The landmark of this site is a loop phenylalanine on the target, a thioredoxin family protein from Bacteroidota. Two helices of the starting 91-residue minibinder meet around its ring.

Target sequence: MADMAQGNTQELQVLVFQRNDCSVCHAIEPKLKELFSRYALLQVKWIDVEEIPEMAGRYLVFTVPAVLLLYEGKEQFRLVRNFALSELEQKINKVLQYF

Starting binder: KNRVKNLIKILYHQVEHFLKQYGYSFPEAKKAKAELKKLLNDKDMSKKELKKKVIKLLKKYLKEPDDDTEEVKKFKEILEEALDEFEDMDN

Predicted starting complex, target first:
Amino acid sequence: MADMAQGNTQELQVLVFQRNDCSVCHAIEPKLKELFSRYALLQVKWIDVEEIPEMAGRYLVFTVPAVLLLYEGKEQFRLVRNFALSELEQKINKVLQYF
Amino acid sequence: KNRVKNLIKILYHQVEHFLKQYGYSFPEAKKAKAELKKLLNDKDMSKKELKKKVIKLLKKYLKEPDDDTEEVKKFKEILEEALDEFEDMDN
């Protein structure tokens, strides 16, 4: 039995910034959900920039979709607007090499 | 939903975060923040008018200050990204 709640899961977070009337966001959302489901260690938070503009401001996100990976609150990488899912997967795997 | 107003809210918070992060009295950024708040508080302005006013505001603050210190450069990067997004919006 793996207890992933011991802080490691809480320390590795993905923030996905999106907007309801963003066609690119809608096209990529199901693909992102499928990709993230393969990673038990990722704590994924979906942020609607219209509902929580403060979060978009705090992380300096203006253009959506945007995917940020944080480790202990420190940004490891971000991908914005036009990115391949294979590129995202490769960057996640690089970070996970430390776990 | 009012996308123009939402982008102005995001921009306002970005400028606020910038001011907190740099710890300066940065008069242009403080003035820009105050003007953005006034635009957000105006409940009678149409989306079209609001977009025109924020573009004018962004162009004003991109002309000043005219130096290349790190804080001015980062402030202008915030404004340039916002200007591009507002100008690329469909009418």

That residue is target Phe62, touched by binder helices 1 and 4. Helix 1 also runs past target Val49 and Glu50 and along the target helix carrying Pro53 to Arg58. All structures and outcomes here are predictions, with no measurements behind them. Each step makes one or two swaps in the template, meaning the best binder so far.

## Step 1: H13Y+H17Y

Relative to the start, H13Y+H17Y is predicted to favor complex formation. Binder Tyr13 keeps the histidine's packing against target Pro53 and Glu54. Binder His17 only grazes target Gly57 and Arg58, whereas Tyr17 rests against both, reaches Glu54, and hydrogen bonds to Glu54 and Arg58. The extra reach is a plausible explanation, though neither swap is tested alone. Both enter the template.

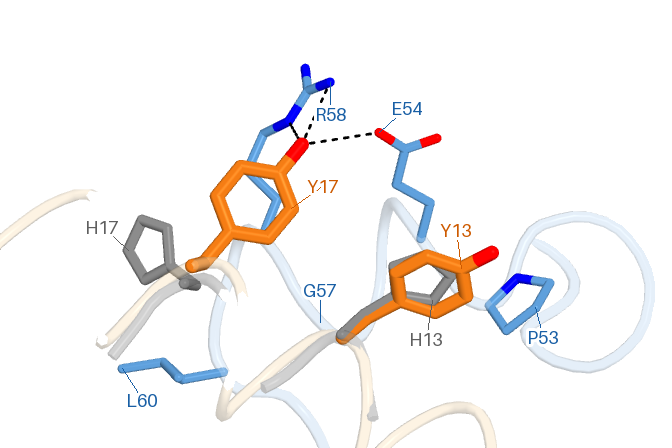
H13Y+H17Y beside target Pro53, Glu54, Gly57 and Arg58, with old side chains gray, new ones orange and target residues blue. Each close-up shows one of several predicted models, with close polar atoms joined by dashes; the description keeps to bonds found in a majority of the models.

## Step 2: Y17L

Y17L is computed to be strongly detrimental to binding. Leucine touches only target Arg58, giving up both hydrogen bonds and the packing on Glu54 and Gly57. A short hydrocarbon seems a poor match for this charged patch, and Tyr17 stays.

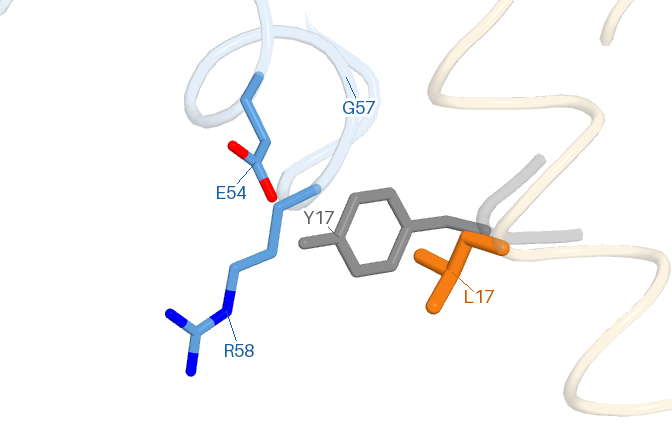
Y17L beside target Glu54, Gly57 and Arg58.

## Step 3: N6T+E81Q

N6T+E81Q is expected to leave the binder less able to bind. Binder Asn6 hydrogen bonds to the backbone of target Val49, while the shorter threonine keeps only the packing on Glu50. Binder Gln81 also loosens its contact with target Phe62. Either loss could matter, and neither swap is kept.

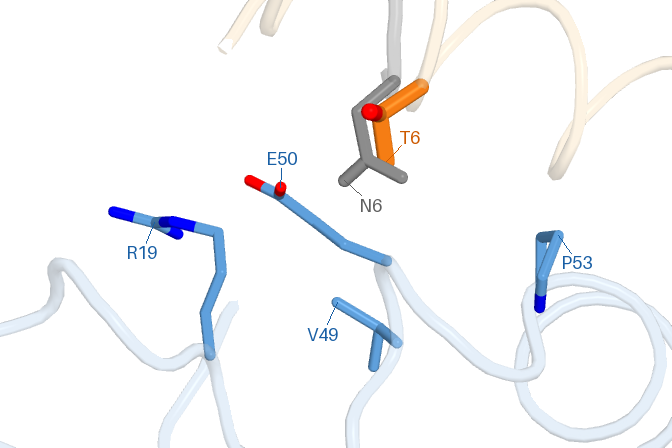
N6T near target Val49, Glu50 and Pro53.

## Step 4: R3E+L7I

R3E+L7I is predicted to disfavor complex formation sharply. Binder Arg3 lies against target Arg19, so reversing its charge looks attractive on paper, while binder Leu7 rests on target Phe62. But the variant cannot be placed reliably on the target, leaving no contacts to explain the drop. The template stands.

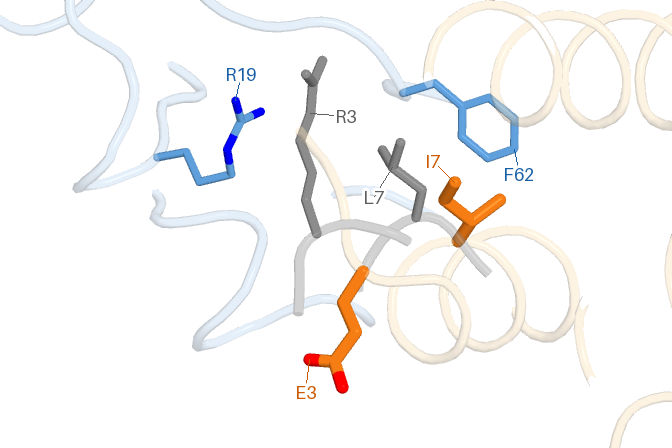
R3E+L7I with target Arg19 and Phe62.

## Step 5: Y17M

Y17M is modelled as detrimental to binding. Like leucine, methionine reaches only target Arg58, and a new hydrogen bond from binder Tyr13 to target Glu54 apparently cannot compensate. Tyr17 stays, its ring and hydroxyl probably both useful.

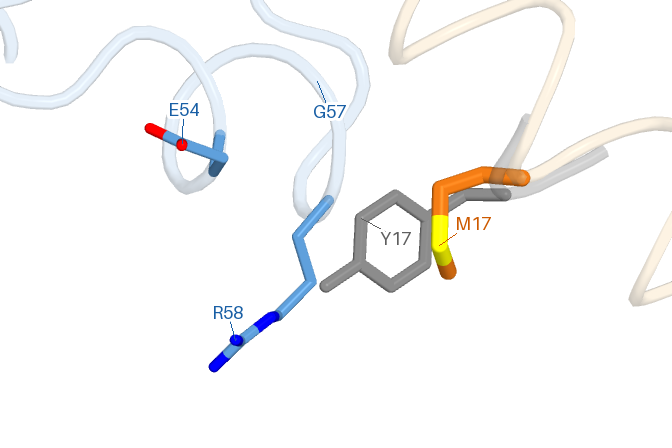
Y17M facing target Glu54, Gly57 and Arg58.

## Step 6: I10V

I10V is expected to make a weaker binder. Binder Ile10 spans target Val49, Pro53, Ala56 and Phe62. Valine, one carbon smaller, misses Val49 and presumably underfills this hydrophobic patch, so isoleucine remains.

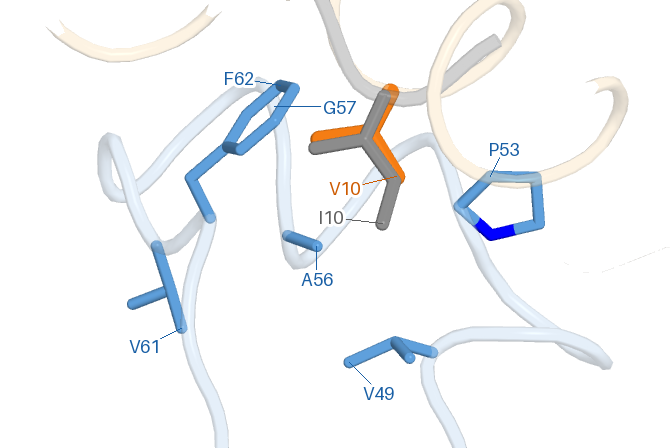
I10V among target Val49, Pro53, Ala56 and Phe62.

## Step 7: E81G+F86Y

Against the template, E81G+F86Y is computed to disfavor the complex. Both positions lose their packing on target Phe62, as does binder Leu7, although binder Leu11 and Gln14 now meet the ring. Glycine may also destabilize helix 4. The pair is dropped.

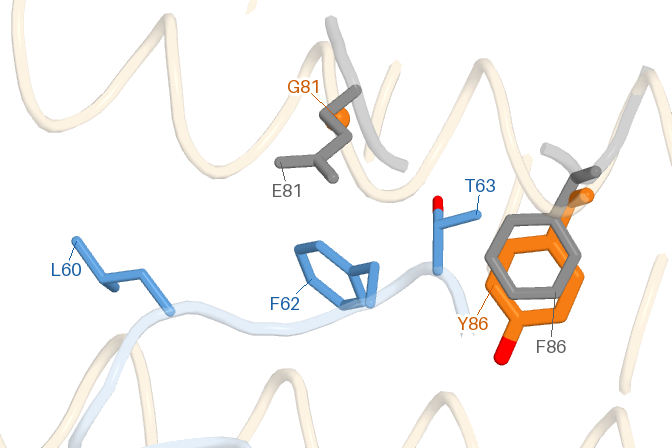
E81G+F86Y near target Leu60, Phe62 and Thr63.

## Step 8: Y17Q+F86Y

Y17Q+F86Y is predicted to be very damaging to binding. Binder Gln17 makes neither of tyrosine's hydrogen bonds and just brushes target Gly57 and Arg58, suggesting that polarity alone is insufficient. Binder Tyr86 hardly reaches target Phe62. Despite a new salt bridge from binder Asp88 to target Arg81, both swaps are discarded.

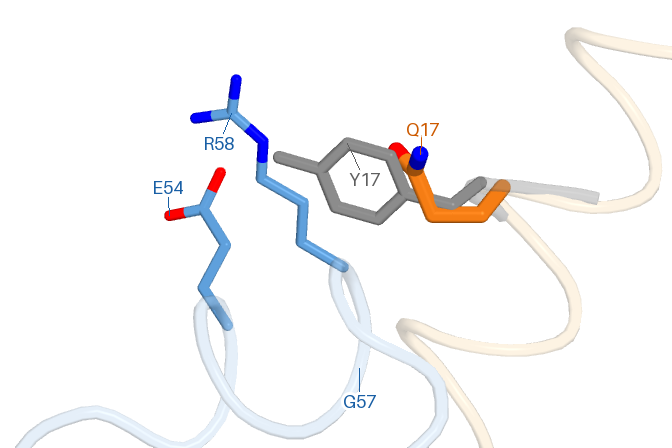
Y17Q beside target Glu54, Gly57 and Arg58.

## Step 9: L11M+Q14F

L11M+Q14F is expected to leave the binder about as able to bind as before. Binder Met11 and Ile78 gain packing on target Phe62, and binder Phe14 takes over glutamine's contacts with target Gly57 and Leu60. More contact brings no evident benefit here, so the template is unchanged.

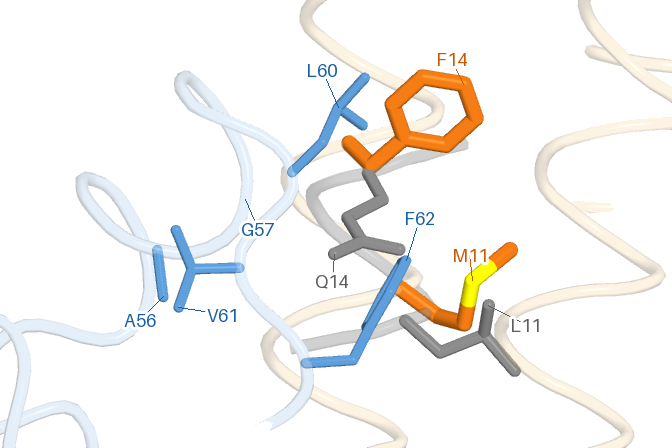
L11M+Q14F near target Gly57, Leu60 and Phe62.

## Step 10: L7V+E85A

L7V+E85A is modelled as working against complex formation. Both smaller residues still touch target Phe62, but binder Glu85's salt bridge to target Arg81 disappears, and binder Ile10 loses target Val49. New contacts from binder Leu11 to Phe62 and binder Asp88 to Arg81 seem not to cover the cost. Neither swap carries forward.

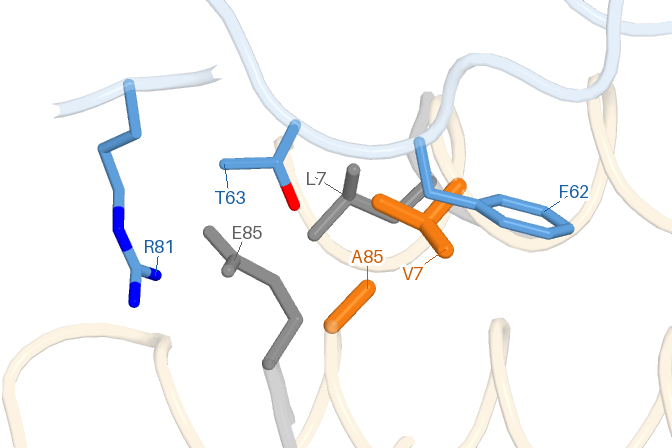
L7V+E85A with target Phe62, Thr63 and Arg81.

## Step 11: K1S+Q14F

K1S+Q14F is predicted to benefit binding. Where binder Lys1 only skims target Glu50, Ser1 hydrogen bonds to both Asp21 and Glu50, carboxylates that suit a small donor. Binder Phe14 again lies on target Gly57 and Leu60, and binder Ile78 gains target Phe62. Step 9 hints that serine is responsible, but does not isolate it. Both swaps join the template.

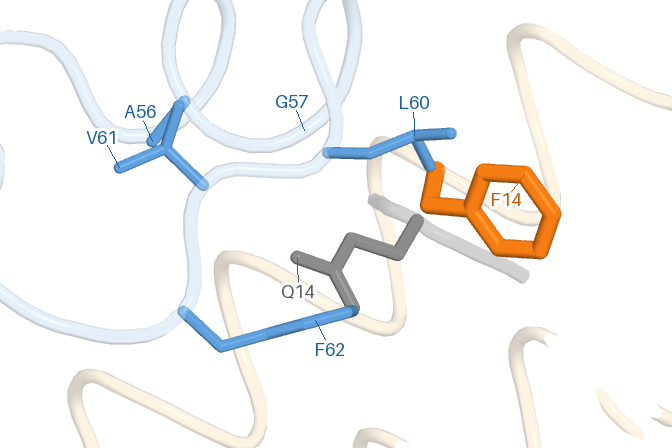
Q14F beside target Gly57, Leu60 and Phe62.

## Step 12: N6I+L7F

N6I+L7F is expected to reduce the binder's ability to bind. Isoleucine's side chain cannot hydrogen bond to the backbone of target Val49. Binder Phe7 still meets target Phe62, but binder Ile78 and Glu81 lose it, perhaps because the larger ring crowds the site. The template stays.

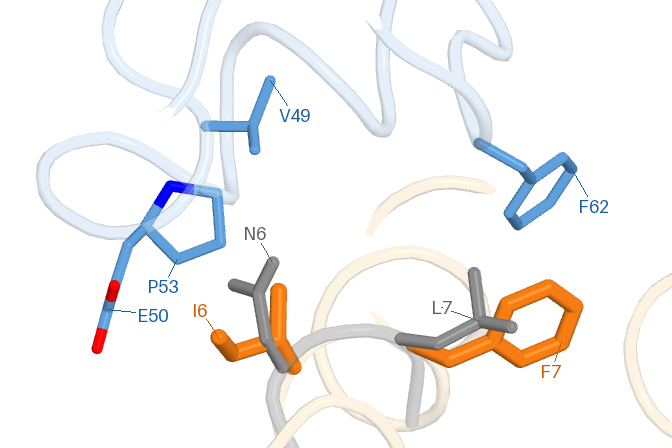
N6I+L7F near target Val49, Glu50 and Phe62.

## Step 13: N6D+F14L

N6D+F14L is computed to disfavor the complex heavily. Binder Asp6 loses the bond to target Val49 and puts a negative charge beside Glu50. Binder Ser1 loses both hydrogen bonds, and binder Ile10 leaves target Ala56. Repulsion plausibly outweighs the gains, which include binder Leu14 reaching target Val61 and Phe62, but the swaps cannot be judged separately. Both are dropped.

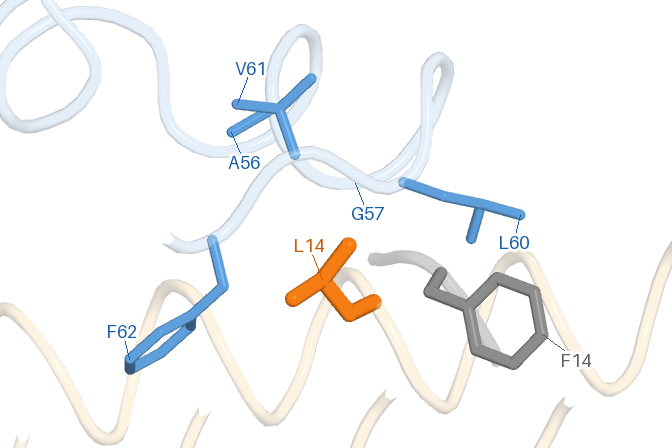
F14L among target Gly57, Leu60, Val61 and Phe62.

## Step 14: Y13L+I78L

Y13L+I78L is predicted to be highly detrimental to binding. In the template, Tyr13 covers target Pro53 and Glu54, and Ile78 touches target Leu60 and Phe62. No dependable bound arrangement emerges for the variant, so the cause is unclear and the template holds.

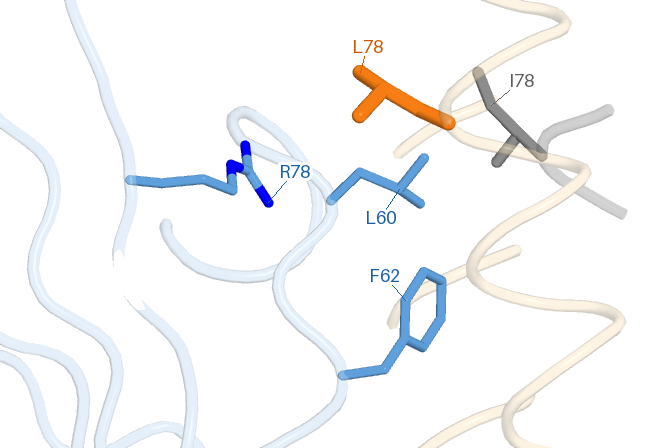
I78L near target Leu60, Phe62 and Arg78.

## Step 15: N6F+Y13N

N6F+Y13N is expected to leave the binder far less able to bind. It removes both the amide that bonds to target Val49 and the ring over target Pro53. Again the modelled complex is too uncertain to interpret, and the pair is set aside.

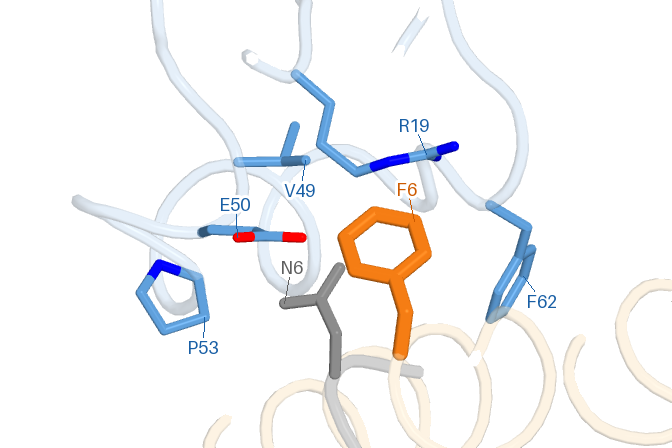
N6F beside target Val49, Glu50 and Pro53.

## Step 16: Y13I

Relative to the template, Y13I is predicted to disfavor complex formation. Isoleucine keeps target Pro53 and Glu54 and adds Gly57, so lost contacts are not the explanation. A flat aromatic face may fit against proline better than a branched chain does. Tyr13 remains.

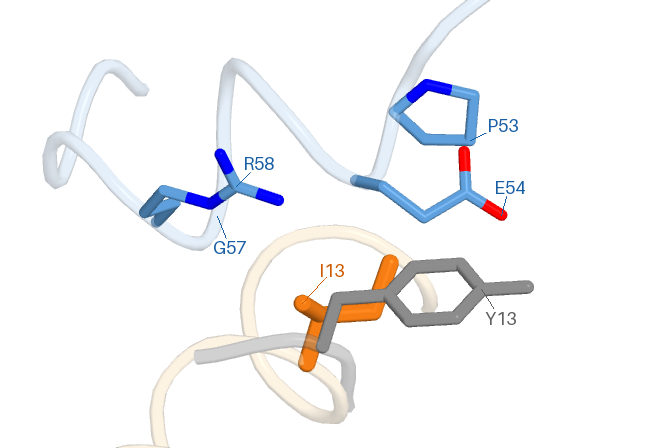
Y13I against target Pro53, Glu54 and Gly57.

## Step 17: F14A

F14A is computed to be greatly beneficial for binding. Alanine keeps target Gly57 and trades Leu60 for Phe62, while binder Ile78 comes off Phe62. With no side chain on Gly57, a small partner may let the helices settle together more comfortably. Ala14 enters the template.

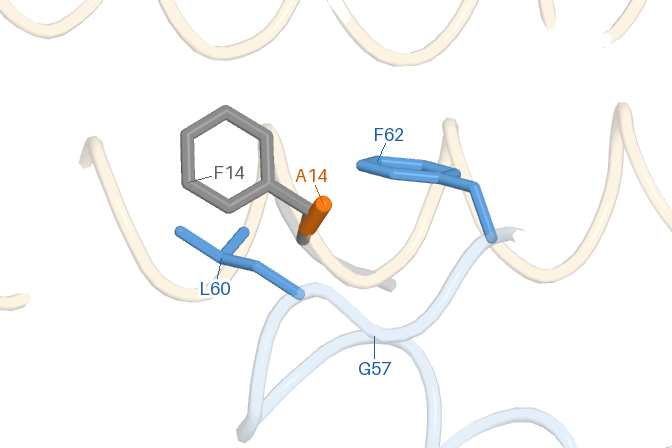
F14A facing target Gly57, Leu60 and Phe62.

## Step 18: Y13F+A82V

Y13F+A82V is expected to bind about as well as the template. Binder Phe13 still covers target Pro53 and Glu54, suggesting the hydroxyl is dispensable. Binder Val82 keeps alanine's contact with target Phe62, though binder Leu11 loses its own. Neither swap is adopted.

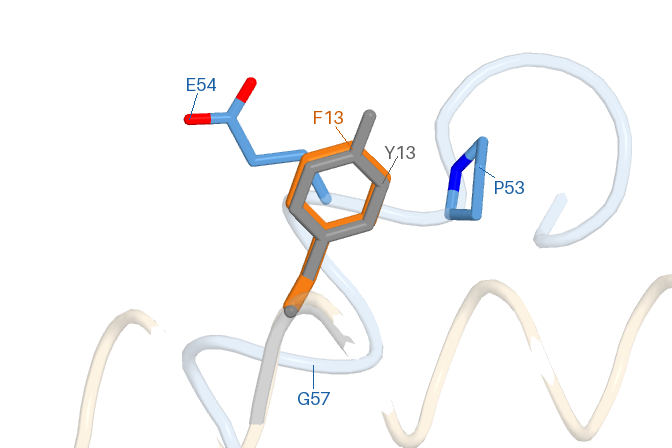
Y13F beside target Pro53, Glu54 and Gly57.

## What this target wants

The best design is the template from step 17, carrying K1S+H13Y+Q14A+H17Y, and it is predicted to bind far better than the start.

Final binder: SNRVKNLIKILYYAVEYFLKQYGYSFPEAKKAKAELKKLLNDKDMSKKELKKKVIKLLKKYLKEPDDDTEEVKKFKEILEEALDEFEDMDN

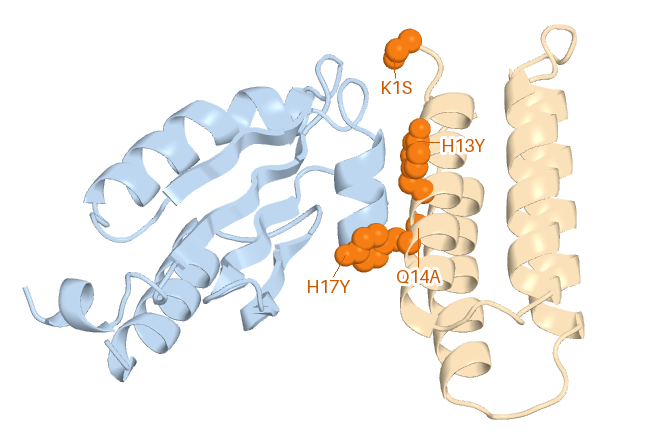
The final complex, with the target pale blue, the binder pale orange and side chains that differ from the start as orange spheres.

Along binder helix 1, the predictions most clearly favor a space-filling isoleucine at 10, an aromatic ring at 13 over target Pro53, a small alanine at 14 opposite target Gly57, and tyrosine at 17. In the final model Tyr17 only rests on target Arg58, so its earlier hydrogen bonds may not be the whole story.

On evidence from paired swaps, they also favor binder Ser1 near the target's carboxylates and binder Asn6 bonding to the backbone of target Val49. Target Phe62 ends up surrounded by binder Leu7, Ile10, Leu11, Ala14, Glu81, Ala82 and Glu85. Nearby, binder Glu85 hydrogen bonds to target Thr63, and binder Asp88 pairs with target Arg81.

The predictions argue against shrinking Ile10, putting aliphatic chains at 13 or 17, or leaving a bulky ring at 14. More tentatively, they discourage disturbing the packing around target Phe62 or replacing binder Asn6, for instance with an acid beside target Glu50.